Mutations in a minibinder against RecX

The target is the regulatory protein RecX from Alteromonadaceae.

Target sequence: MSDNDVKIINHSITRLLARREHSRHELYSKLALKGLDPDLIKQQLALFVEKDIQSDERYVEAFIRSRVSKGQGQQRIQLDLQQHNIDEAIILKAFEVCETDFTETALEAYRKKYADKPIEDWKDKQKRMRFLQYRGFNHQQIQNTLKVVAKE

Starting binder: DDDDFDDDPEAFQERVREFKRRILRAIRRSAESGSPDSSKDFAMLEMILEEFEELLEEIAEEE

Structure prediction before any mutation:
């Protein structure tokens, strides 16, 4: 009985992790929705964590990489990660060691949206700054982007 | 959330290779540890590898 449930749990965790990194909480939630014993889910997840098959640290790294590829800045990514029940220390460490140049990411996001279209007026400039701010870039990154594109 | 991750086929292939390497590394560490629990850990990890290989066969048949 519980031996069969262990196999079902391990099967599910393995298939989910094979497709992409998952947080420990995300795996727990998906398995709990299937009606599996919560205590048994926690026991099996602990084994996957112990053997380094599951890692919240790798989940955060993969999350950041995906959001950077979509043209997002650190402020937006960090806000969204905080909503995923991840230990704040893991999030902070991930950005501390992150190799992403968010100044370059901001410029790339700008160019995808506006290409080489000149800024038309003050209202247009404010709209473009709001776009970058919404994407999660900080003030210095936004100002650098506007300075670079003005020289073109 | 699945919306937070790309559906890029090349990213998926790299994930699959990385996951297999991680399972095999864990198996190697279990075999080298010599602890009383190593035989149970080894059996669990072999089952995980079997589940992973079955998933790959299913994906290949669907495509």
């Amino acid at each position: 009985m519980s031996d069969n449930d262990v196999k079902i749990i391990n099967h599910s965790i393995t298939r989910l992790l094979a497709r992409r990194e998952h947080s420990r909480h995300e795996l727990y939630s998906k398995l709990a929705l299937k009606g599996l014993d919560p205590d048994l889910i926690k026991q099996q997840l602990a084994l996957f964590v112990e053997k380094d098959i599951q890692s919240d640290e790798r989940y955060v790294e993969a999350f950041i990489r995906s959001r950077v590829s979509k043209g997002q800045g650190q402020q937006r990514i960090q806000l969204d990660l905080q909503q995923h029940n991840i230990d704040e220390a893991i999030i902070l460490k991930a950005f501390e060691v992150c190799e992403t140049d968010f100044t370059e990411t901001a410029l790339e996001a700008y160019r995808k949206k506006y290409a080489d279209k000149p800024i038309e007026d003050w209202k247009d400039k404010q709209k473009r700054m709001r776009f970058l701010q919404y994407r999660g870039f900080n003030h210095q990154q936004i100002q650098n982007t506007l300075k670079v594109v003005a020289k073109e | 959330d699945d919306d937070d991750f790309d559906d890029d086929p090349e990213a998926f292939q790299e994930r699959v290779r990385e996951f297999k390497r991680r399972i095999l590394r864990a198996i190697r560490r279990s075999a080298e540890s010599g602890s009383p629990d190593s035989s149970k850990d080894f059996a669990m990890l072999e089952m995980i590898l079997e589940e992973f290989e079955e998933l790959l066969e299913e994906i290949a048949e669907e495509e």

All structures and binding outcomes here are computed predictions, and none comes from an assay.

The starting binder is the first reference. The first variant puts leucine in place of Phe19, alanine in place of Arg21, leucine in place of Ile48 and phenylalanine in place of Leu55. Phe19 rests on target Thr14, Leu17, Ala18 and Ile53, Ile48 on target Thr14 and Phe48, and Leu55 on target Arg15, while Arg21 has no lasting contact. The predicted effect on binding is unfavorable. Phe55 adds target Ala18, but neither new leucine reaches target Thr14, and Leu19 also loses target Ile53. Thinner packing may be responsible.

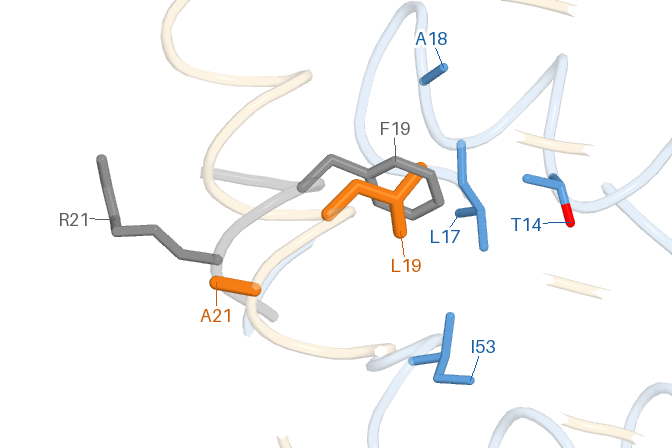
Leucine in place of Phe19 and alanine in place of Arg21, with old side chains gray, new ones orange, and target Thr14, Leu17, Ala18 and Ile53 blue. In every panel, a dashed line is a polar contact in that particular model; the discussion ignores those that don't recur across predictions.

Lysine in place of Arg22 changes a first-helix residue that lies against target Asp52, Ile53 and Arg58 and forms a salt bridge with that aspartate. Introducing it is predicted to lower binding. The lysine pairs with target Glu21 instead and loses the packing, suggesting that positive charge alone is not enough here.

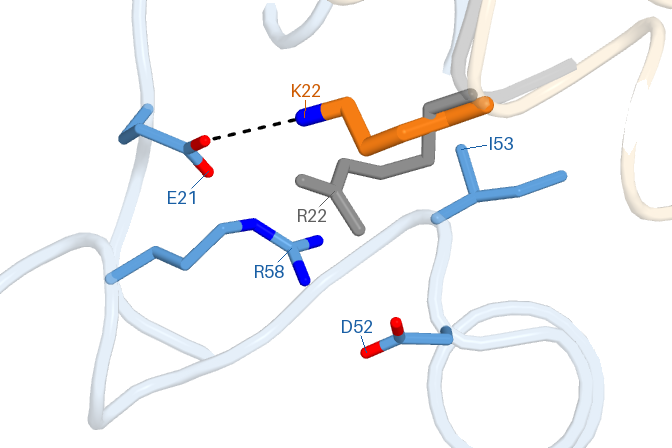
Lysine in place of Arg22, with target Glu21, Asp52, Ile53 and Arg58.

The next variant has phenylalanine in place of Asp4, valine in place of Phe5, glutamine in place of Phe52 and valine in place of Leu55. In the binder's opening loop, Asp4 contacts target Phe63, Ser66 and Arg67, and Phe5 sits among target Arg20, Tyr59, Ala62 and Phe63. Phe52 and Leu55 touch target Ala18 and Arg15, respectively. The modelled interface binds about the same, and the reference stays. Val5 makes no lasting contact, but Phe4 takes over the site that Phe5 held, which probably compensates.

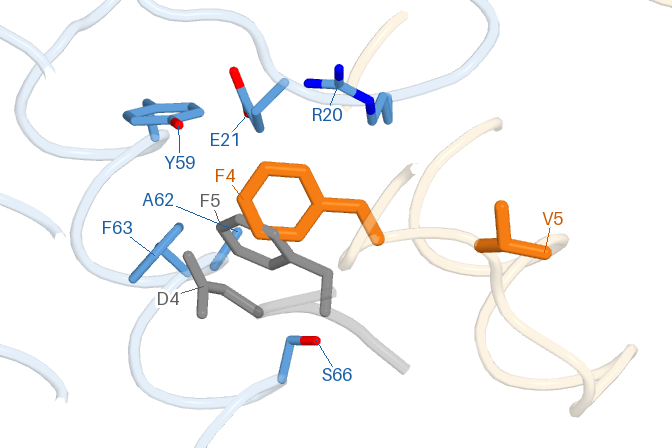
Phenylalanine in place of Asp4 and valine in place of Phe5, the old binder overlaid on the new pose, with target Arg20, Tyr59 and Phe63.

Glycine in place of Asp4 removes the side chain that meets target Phe63 and Arg67. The computed call is neutral, and the mutation is not kept. Gly4 hydrogen bonds through the backbone to target Ser66 and Lys70, so the aspartate side chain appears dispensable.

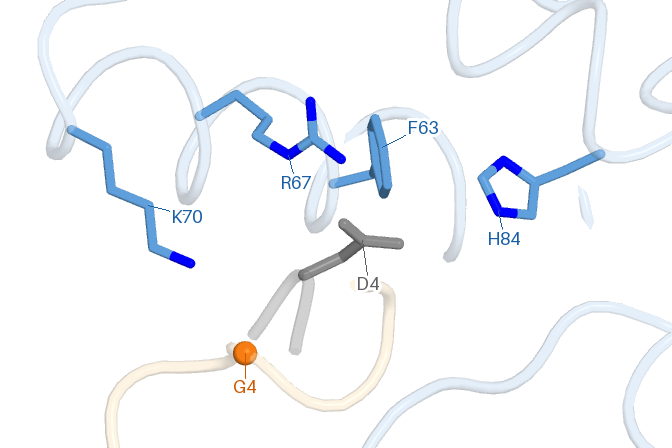
Glycine in place of Asp4, with target Phe63, Arg67, Lys70 and His84.

Another variant puts glutamate in place of Asp2, aspartate in place of Arg15, tyrosine in place of Phe52 and threonine in place of Ile59. Asp2 pairs with target Arg20 and Lys30. Binder Arg15 bonds to the backbone of target Leu17, lies along target Arg20 and pairs with target Glu21. Phe52 touches target Ala18, and Ile59 grazes target Arg19. These mutations are expected to lower binding sharply. None of the new residues makes firm contact, and the loop loses backbone hydrogen bonds. Repulsion between Asp15 and target Glu21 may contribute.

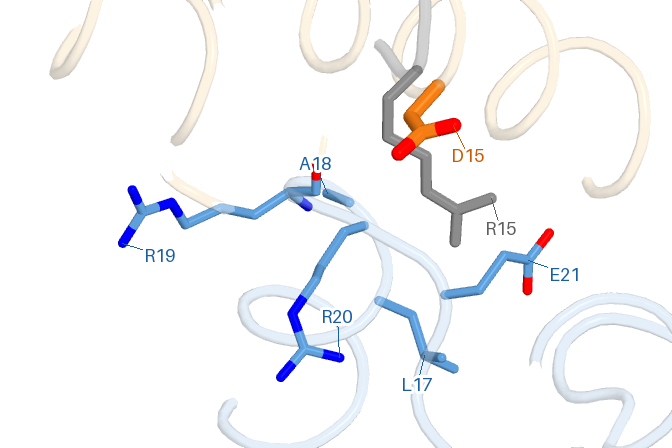
Aspartate in place of binder Arg15, with target Leu17 through Glu21.

Leucine in place of Arg15 comes with tryptophan in place of both Glu18 and Leu55, and leucine in place of Met44. Binder Arg15 contacts target Leu17, Arg20 and Glu21, with Glu18 near the same glutamate. Met44 touches target Leu47, and Leu55 touches target Arg15. This interface is predicted to bind worse. Leu44 keeps its partner and Trp55 spreads over target Arg15, Ala18 and Arg19, but Leu15 only rests on target Arg20. Losing its polar contacts may outweigh the added packing.

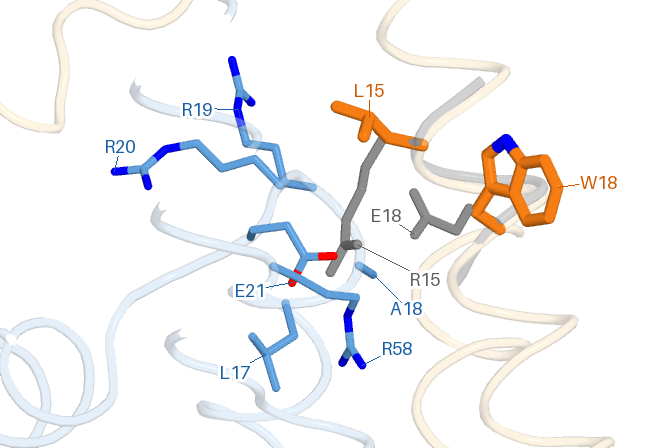
Leucine in place of binder Arg15 and tryptophan in place of Glu18, with target Leu17 through Glu21 and Arg58.

Serine in place of binder Arg15 alters the same contacts with target Leu17, Arg20 and Glu21, this time alone. The predicted effect is neutral, leaving the reference unchanged. Ser15 hydrogen bonds to the backbone of target Ala18, Arg19 and Arg20. Carbonyls at the end of a helix lack their usual partners, so a hydroxyl there plausibly makes up for the lost salt bridge.

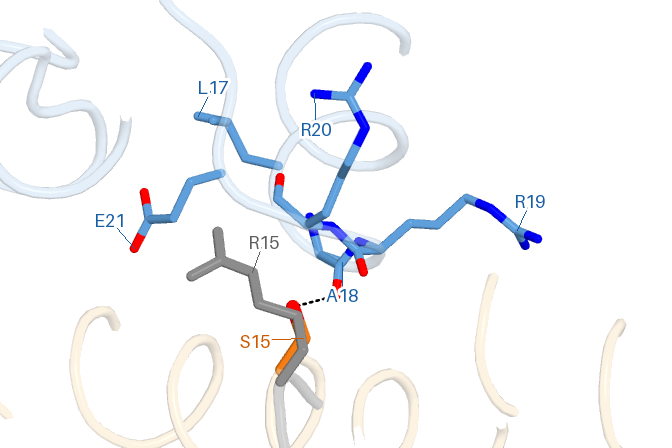
Serine in place of binder Arg15, with target Leu17 through Glu21.

The next variant has tyrosine in place of Phe5, tryptophan in place of Asp41, glycine in place of Phe52 and isoleucine in place of Leu55. Phe5 fills the site by target Tyr59 and Phe63, Asp41 pairs with target Lys51, and Phe52 and Leu55 cover target Ala18 and Arg15. Introducing the set lowers predicted binding. Trp41 lies across target Leu47, Glu50 and Lys51, but Tyr5 retains only target Arg20 and Gly52 loses contact. The tyrosine hydroxyl may suit the largely nonpolar site poorly, and glycine may weaken the helix.

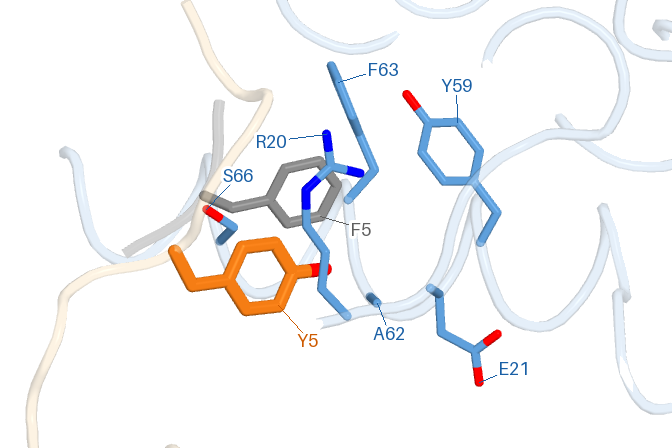
Tyrosine in place of Phe5, with target Arg20, Tyr59, Ala62 and Phe63.

Tyrosine in place of Phe5 is then combined with glutamate in place of Asp2, methionine in place of Phe52 and lysine in place of Ile59. On the target, the old residues meet the Tyr59 site, Arg20 and Lys30, Ala18, and the edge of Arg19, respectively. The modelled interface binds worse. Tyr5 again holds only target Arg20, and binder Asp4 leaves target Phe63 and Ser66. The repeated pattern points to the tyrosine, although neither variant isolates it.

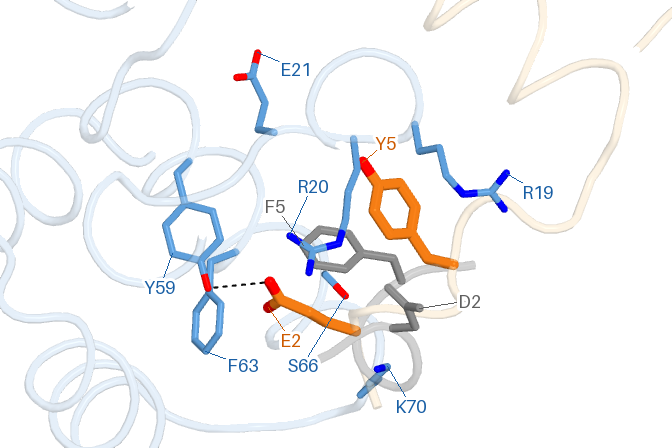
Tyrosine in place of Phe5 and glutamate in place of Asp2, the old binder overlaid on the new pose, with target Arg20, Tyr59 and Phe63.

Glutamate in place of Asp3 lengthens a loop residue that has a backbone hydrogen bond with target Lys70. The computed call is neutral, and Asp3 stays. The bond persists, as might be expected when it does not involve the altered side chain.

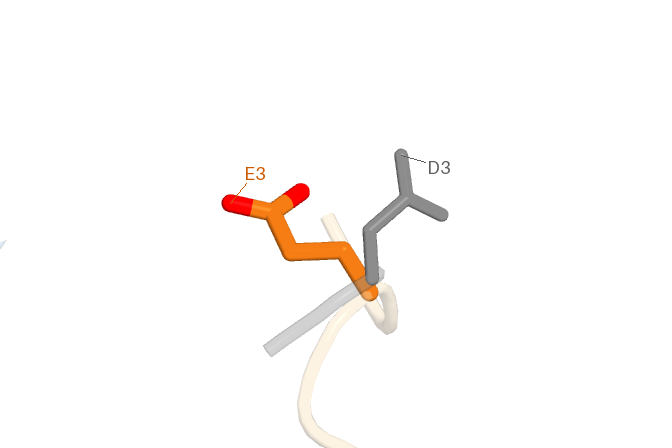
Glutamate in place of Asp3, with no target residue near enough to draw.

A further variant puts tryptophan in place of Asp2, glutamine in place of Phe5, serine in place of Phe19 and aspartate in place of Leu55. Asp2 pairs with target Arg20 and Lys30, the phenylalanines cover the patches around target Tyr59 and Leu17, and Leu55 touches target Arg15. Together the mutations are predicted to lower binding greatly. The binder cannot be placed reliably, so its new contacts are unknown. Making so much of the hydrophobic face polar is a likely cause.

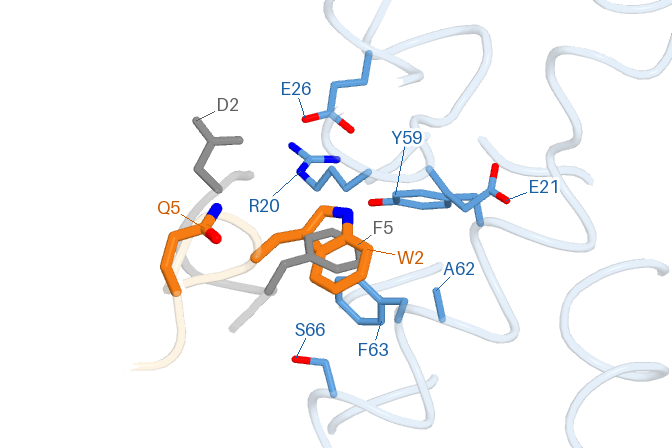
Tryptophan in place of Asp2 and glutamine in place of Phe5, with target Arg20, Glu26, Tyr59 and Phe63.

Leucine in place of Ala26 enlarges a first-helix residue that only brushes target Lys51 and Ile53. This interface is predicted to bind far worse. Leu26 and binder Ile23 now press on target Ile53, while the distant loop loses contacts with target Arg20, Phe63 and Lys70. The extra bulk may shift the whole binder.

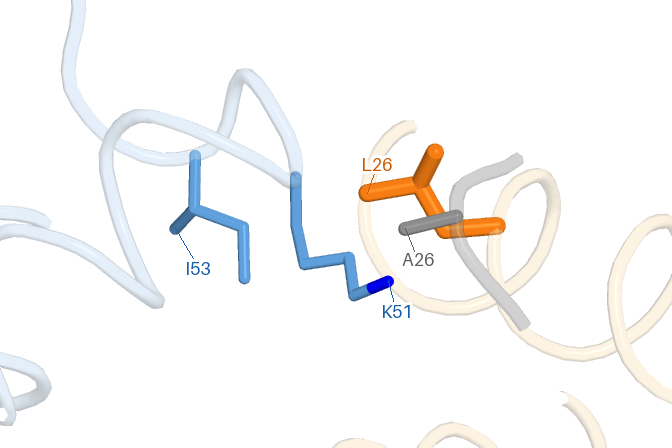
Leucine in place of Ala26, with target Lys51 and Ile53.

Arginine in place of Glu51 reverses the charge of a second-helix residue that lies against target His11 and Thr14 and hydrogen bonds to the histidine. The predicted effect is unfavorable. Arg51 still touches that histidine but loses the hydrogen bond and the threonine. An acid probably suits this spot because it can accept the bond and complements the nearby target Arg15.

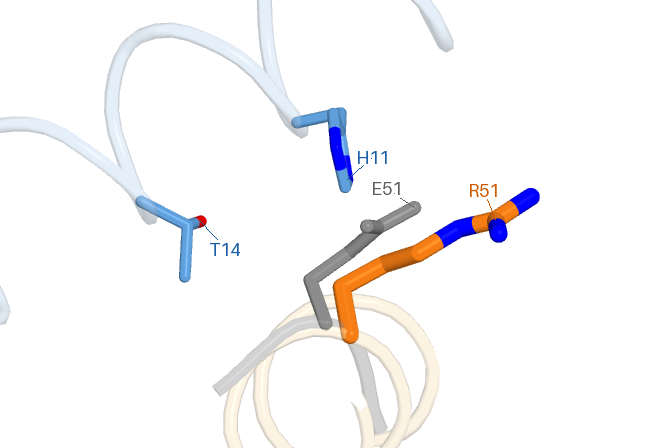
Arginine in place of Glu51, with target His11 and Thr14.

Phenylalanine in place of Leu55, alone this time, changes a second-helix residue that rests on target Arg15. Introducing it is predicted to raise binding, and this variant becomes the reference. The ring reaches target Ala18 and Arg19, and its broader coverage of the helix end appears to outweigh the loss of the binder's Asp2 salt bridges. In the first variant, the accompanying mutations presumably masked this benefit.

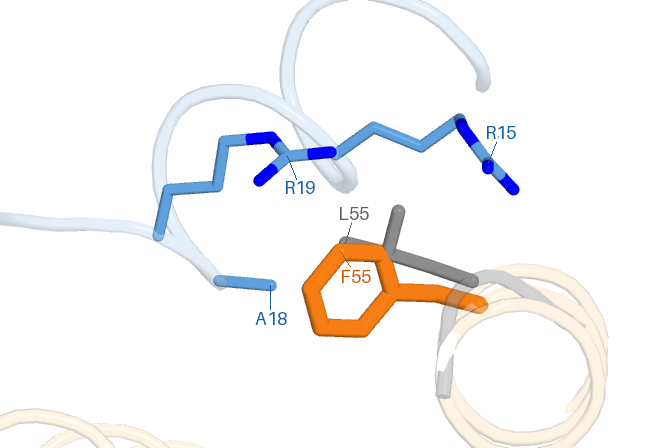
Phenylalanine in place of Leu55, with target Arg15, Ala18 and Arg19.

On this reference, a variant adds serine in place of Arg15, isoleucine in place of Val16, lysine in place of Asp37 and leucine in place of Ile48. Here binder Arg15 bonds to the backbone of target Arg19, Val16 grazes target Ala18, Asp37 has no regular partner and Ile48 touches target Phe48. The modelled interface binds better, and all four mutations enter the reference. Ser15 bonds to the target backbone from Ala18 to Arg20, Ile16 settles on target Ala18, Lys37 pairs with target Glu50, and Leu48 adds target Asn10. Serine was neutral by itself earlier, so the gain may come from the others or from the combination.

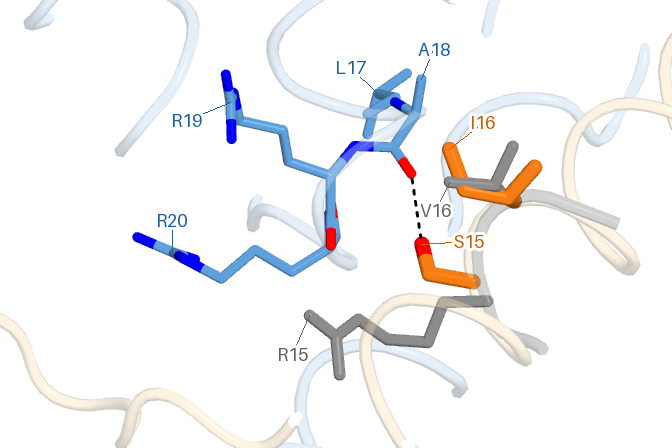
Serine in place of binder Arg15 and isoleucine in place of Val16, with target Leu17 through Arg20.

The next variant has asparagine in place of Asp4, glutamate in place of Asp6, methionine in place of Phe19 and arginine in place of Leu48. Asp4 contacts target Phe63, Ser66, Arg67 and His84, and Asp6 pairs with target Lys70. Phe19 covers the patch around target Leu17, and Leu48 meets target Asn10 and Phe48. The computed call is strongly unfavorable. No dependable arrangement of the complex emerges, so contacts cannot explain the result, though burying a charge against target Phe48 could be costly.

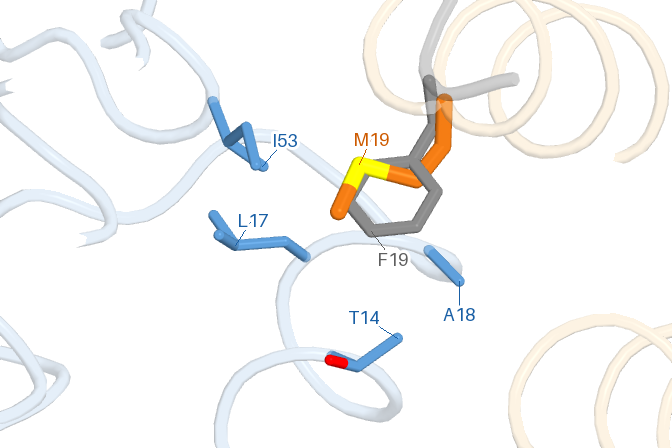
Methionine in place of Phe19, with target Thr14, Leu17, Ala18 and Ile53.

Tyrosine in place of Asp3 comes with serine in place of Phe5, valine in place of Ile16 and histidine in place of Leu48. On the target, the old residues meet Arg20, the Tyr59 site, Ala18, and Asn10 and Phe48, respectively. These mutations are expected to lower binding steeply. The binder's position becomes uncertain, perhaps because both the loop and the second helix trade a hydrophobic anchor for a polar residue.

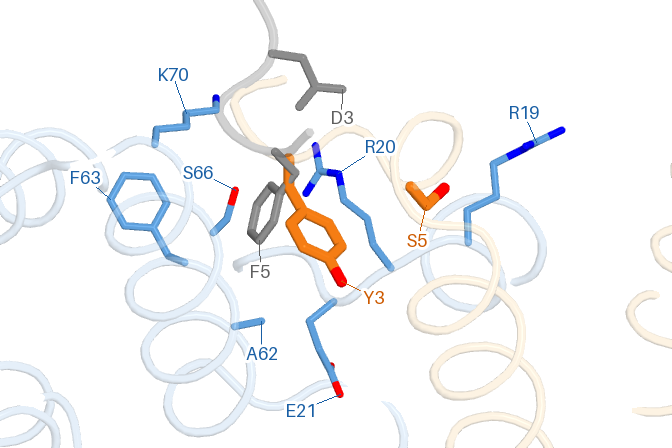
Serine in place of Phe5 and tyrosine in place of Asp3, the variant overlaid on the earlier pose, with target Arg20, Ala62, Phe63 and Lys70.

Another variant puts glutamate in place of Ser15, valine in place of Ile16, glutamate in place of Phe52 and arginine in place of Phe55. All the old residues meet target Ala18, with Ser15 also bonding to the adjoining backbone and Phe55 reaching target Arg15 and Arg19. This interface is predicted to bind far worse. There is no trustworthy model of its contacts, but charged side chains seem ill suited to enclosing a nonpolar alanine, and the target's arginines may repel Arg55.

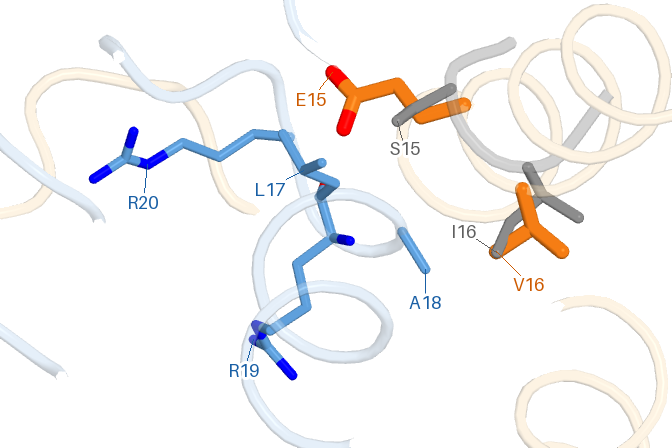
Glutamate in place of Ser15 and valine in place of Ile16, with target Leu17 through Arg20.

Methionine in place of both Phe5 and Phe52 comes with asparagine in place of Glu54 and alanine in place of Ile59. The phenylalanines occupy the target's Tyr59 site and Ala18, while Glu54 and Ile59 skim target Arg15 and Arg19. The predicted effect is strongly unfavorable. Met52 still covers target Ala18 and adds target Thr14, but Met5 leaves its site and binder Asp4 loses its salt bridge with target Arg67. Release of the loop is a plausible cause.

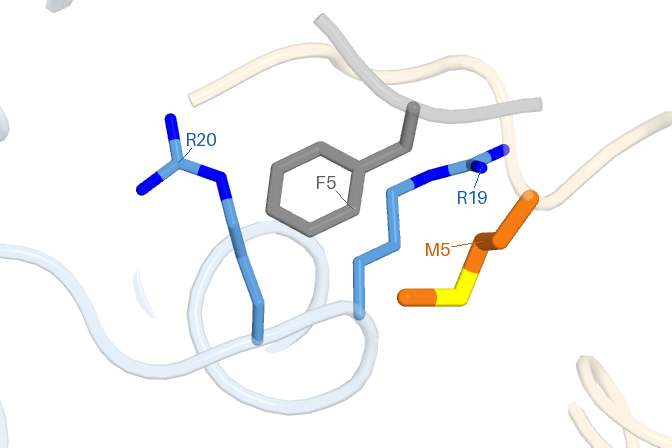
Methionine in place of Phe5, the old binder overlaid on the new pose, with target Arg19 and Arg20.

The best design overall carries Ser15, Ile16, Lys37, Leu48 and Phe55. It is predicted to bind better than the starting binder, and its interface is modelled with confidence.

Final binder: DDDDFDDDPEAFQESIREFKRRILRAIRRSAESGSPKSSKDFAMLEMLLEEFEEFLEEIAEEE

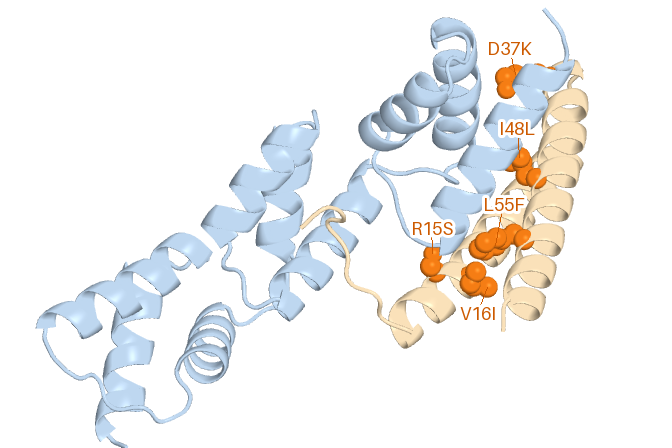
The final complex, with the target pale blue, the binder pale orange and the side chains that differ from the start as orange spheres.

The predictions favor a hydrophobic face over the target helix from Asn10 to Arg19 and the neighboring target Phe48 and Ile53. Binder Ile16, Phe19, Leu48, Phe52 and Phe55 supply it, with the benefit of Phe55 shown by a single mutation. They also favor a loop phenylalanine against target Arg20, Tyr59, Ala62 and Phe63, delivered from binder position 5 or, in one variant, position 4. The aspartates at binder positions 3 and 4 tolerate some change.

Among polar binder residues, the predictions favor serine or arginine at 15 to hydrogen bond with the target backbone, arginine over lysine at 22, and glutamate at 51 beside target His11. Lysine at 37, opposite target Glu50, may help. Single mutations argue against leucine's bulk at binder position 26 and against arginine at 51. Combined mutations argue, less directly, against leaving the loop's phenylalanine site empty, placing an acid at 15, removing the ring at 19, or putting a polar or charged side chain at 48.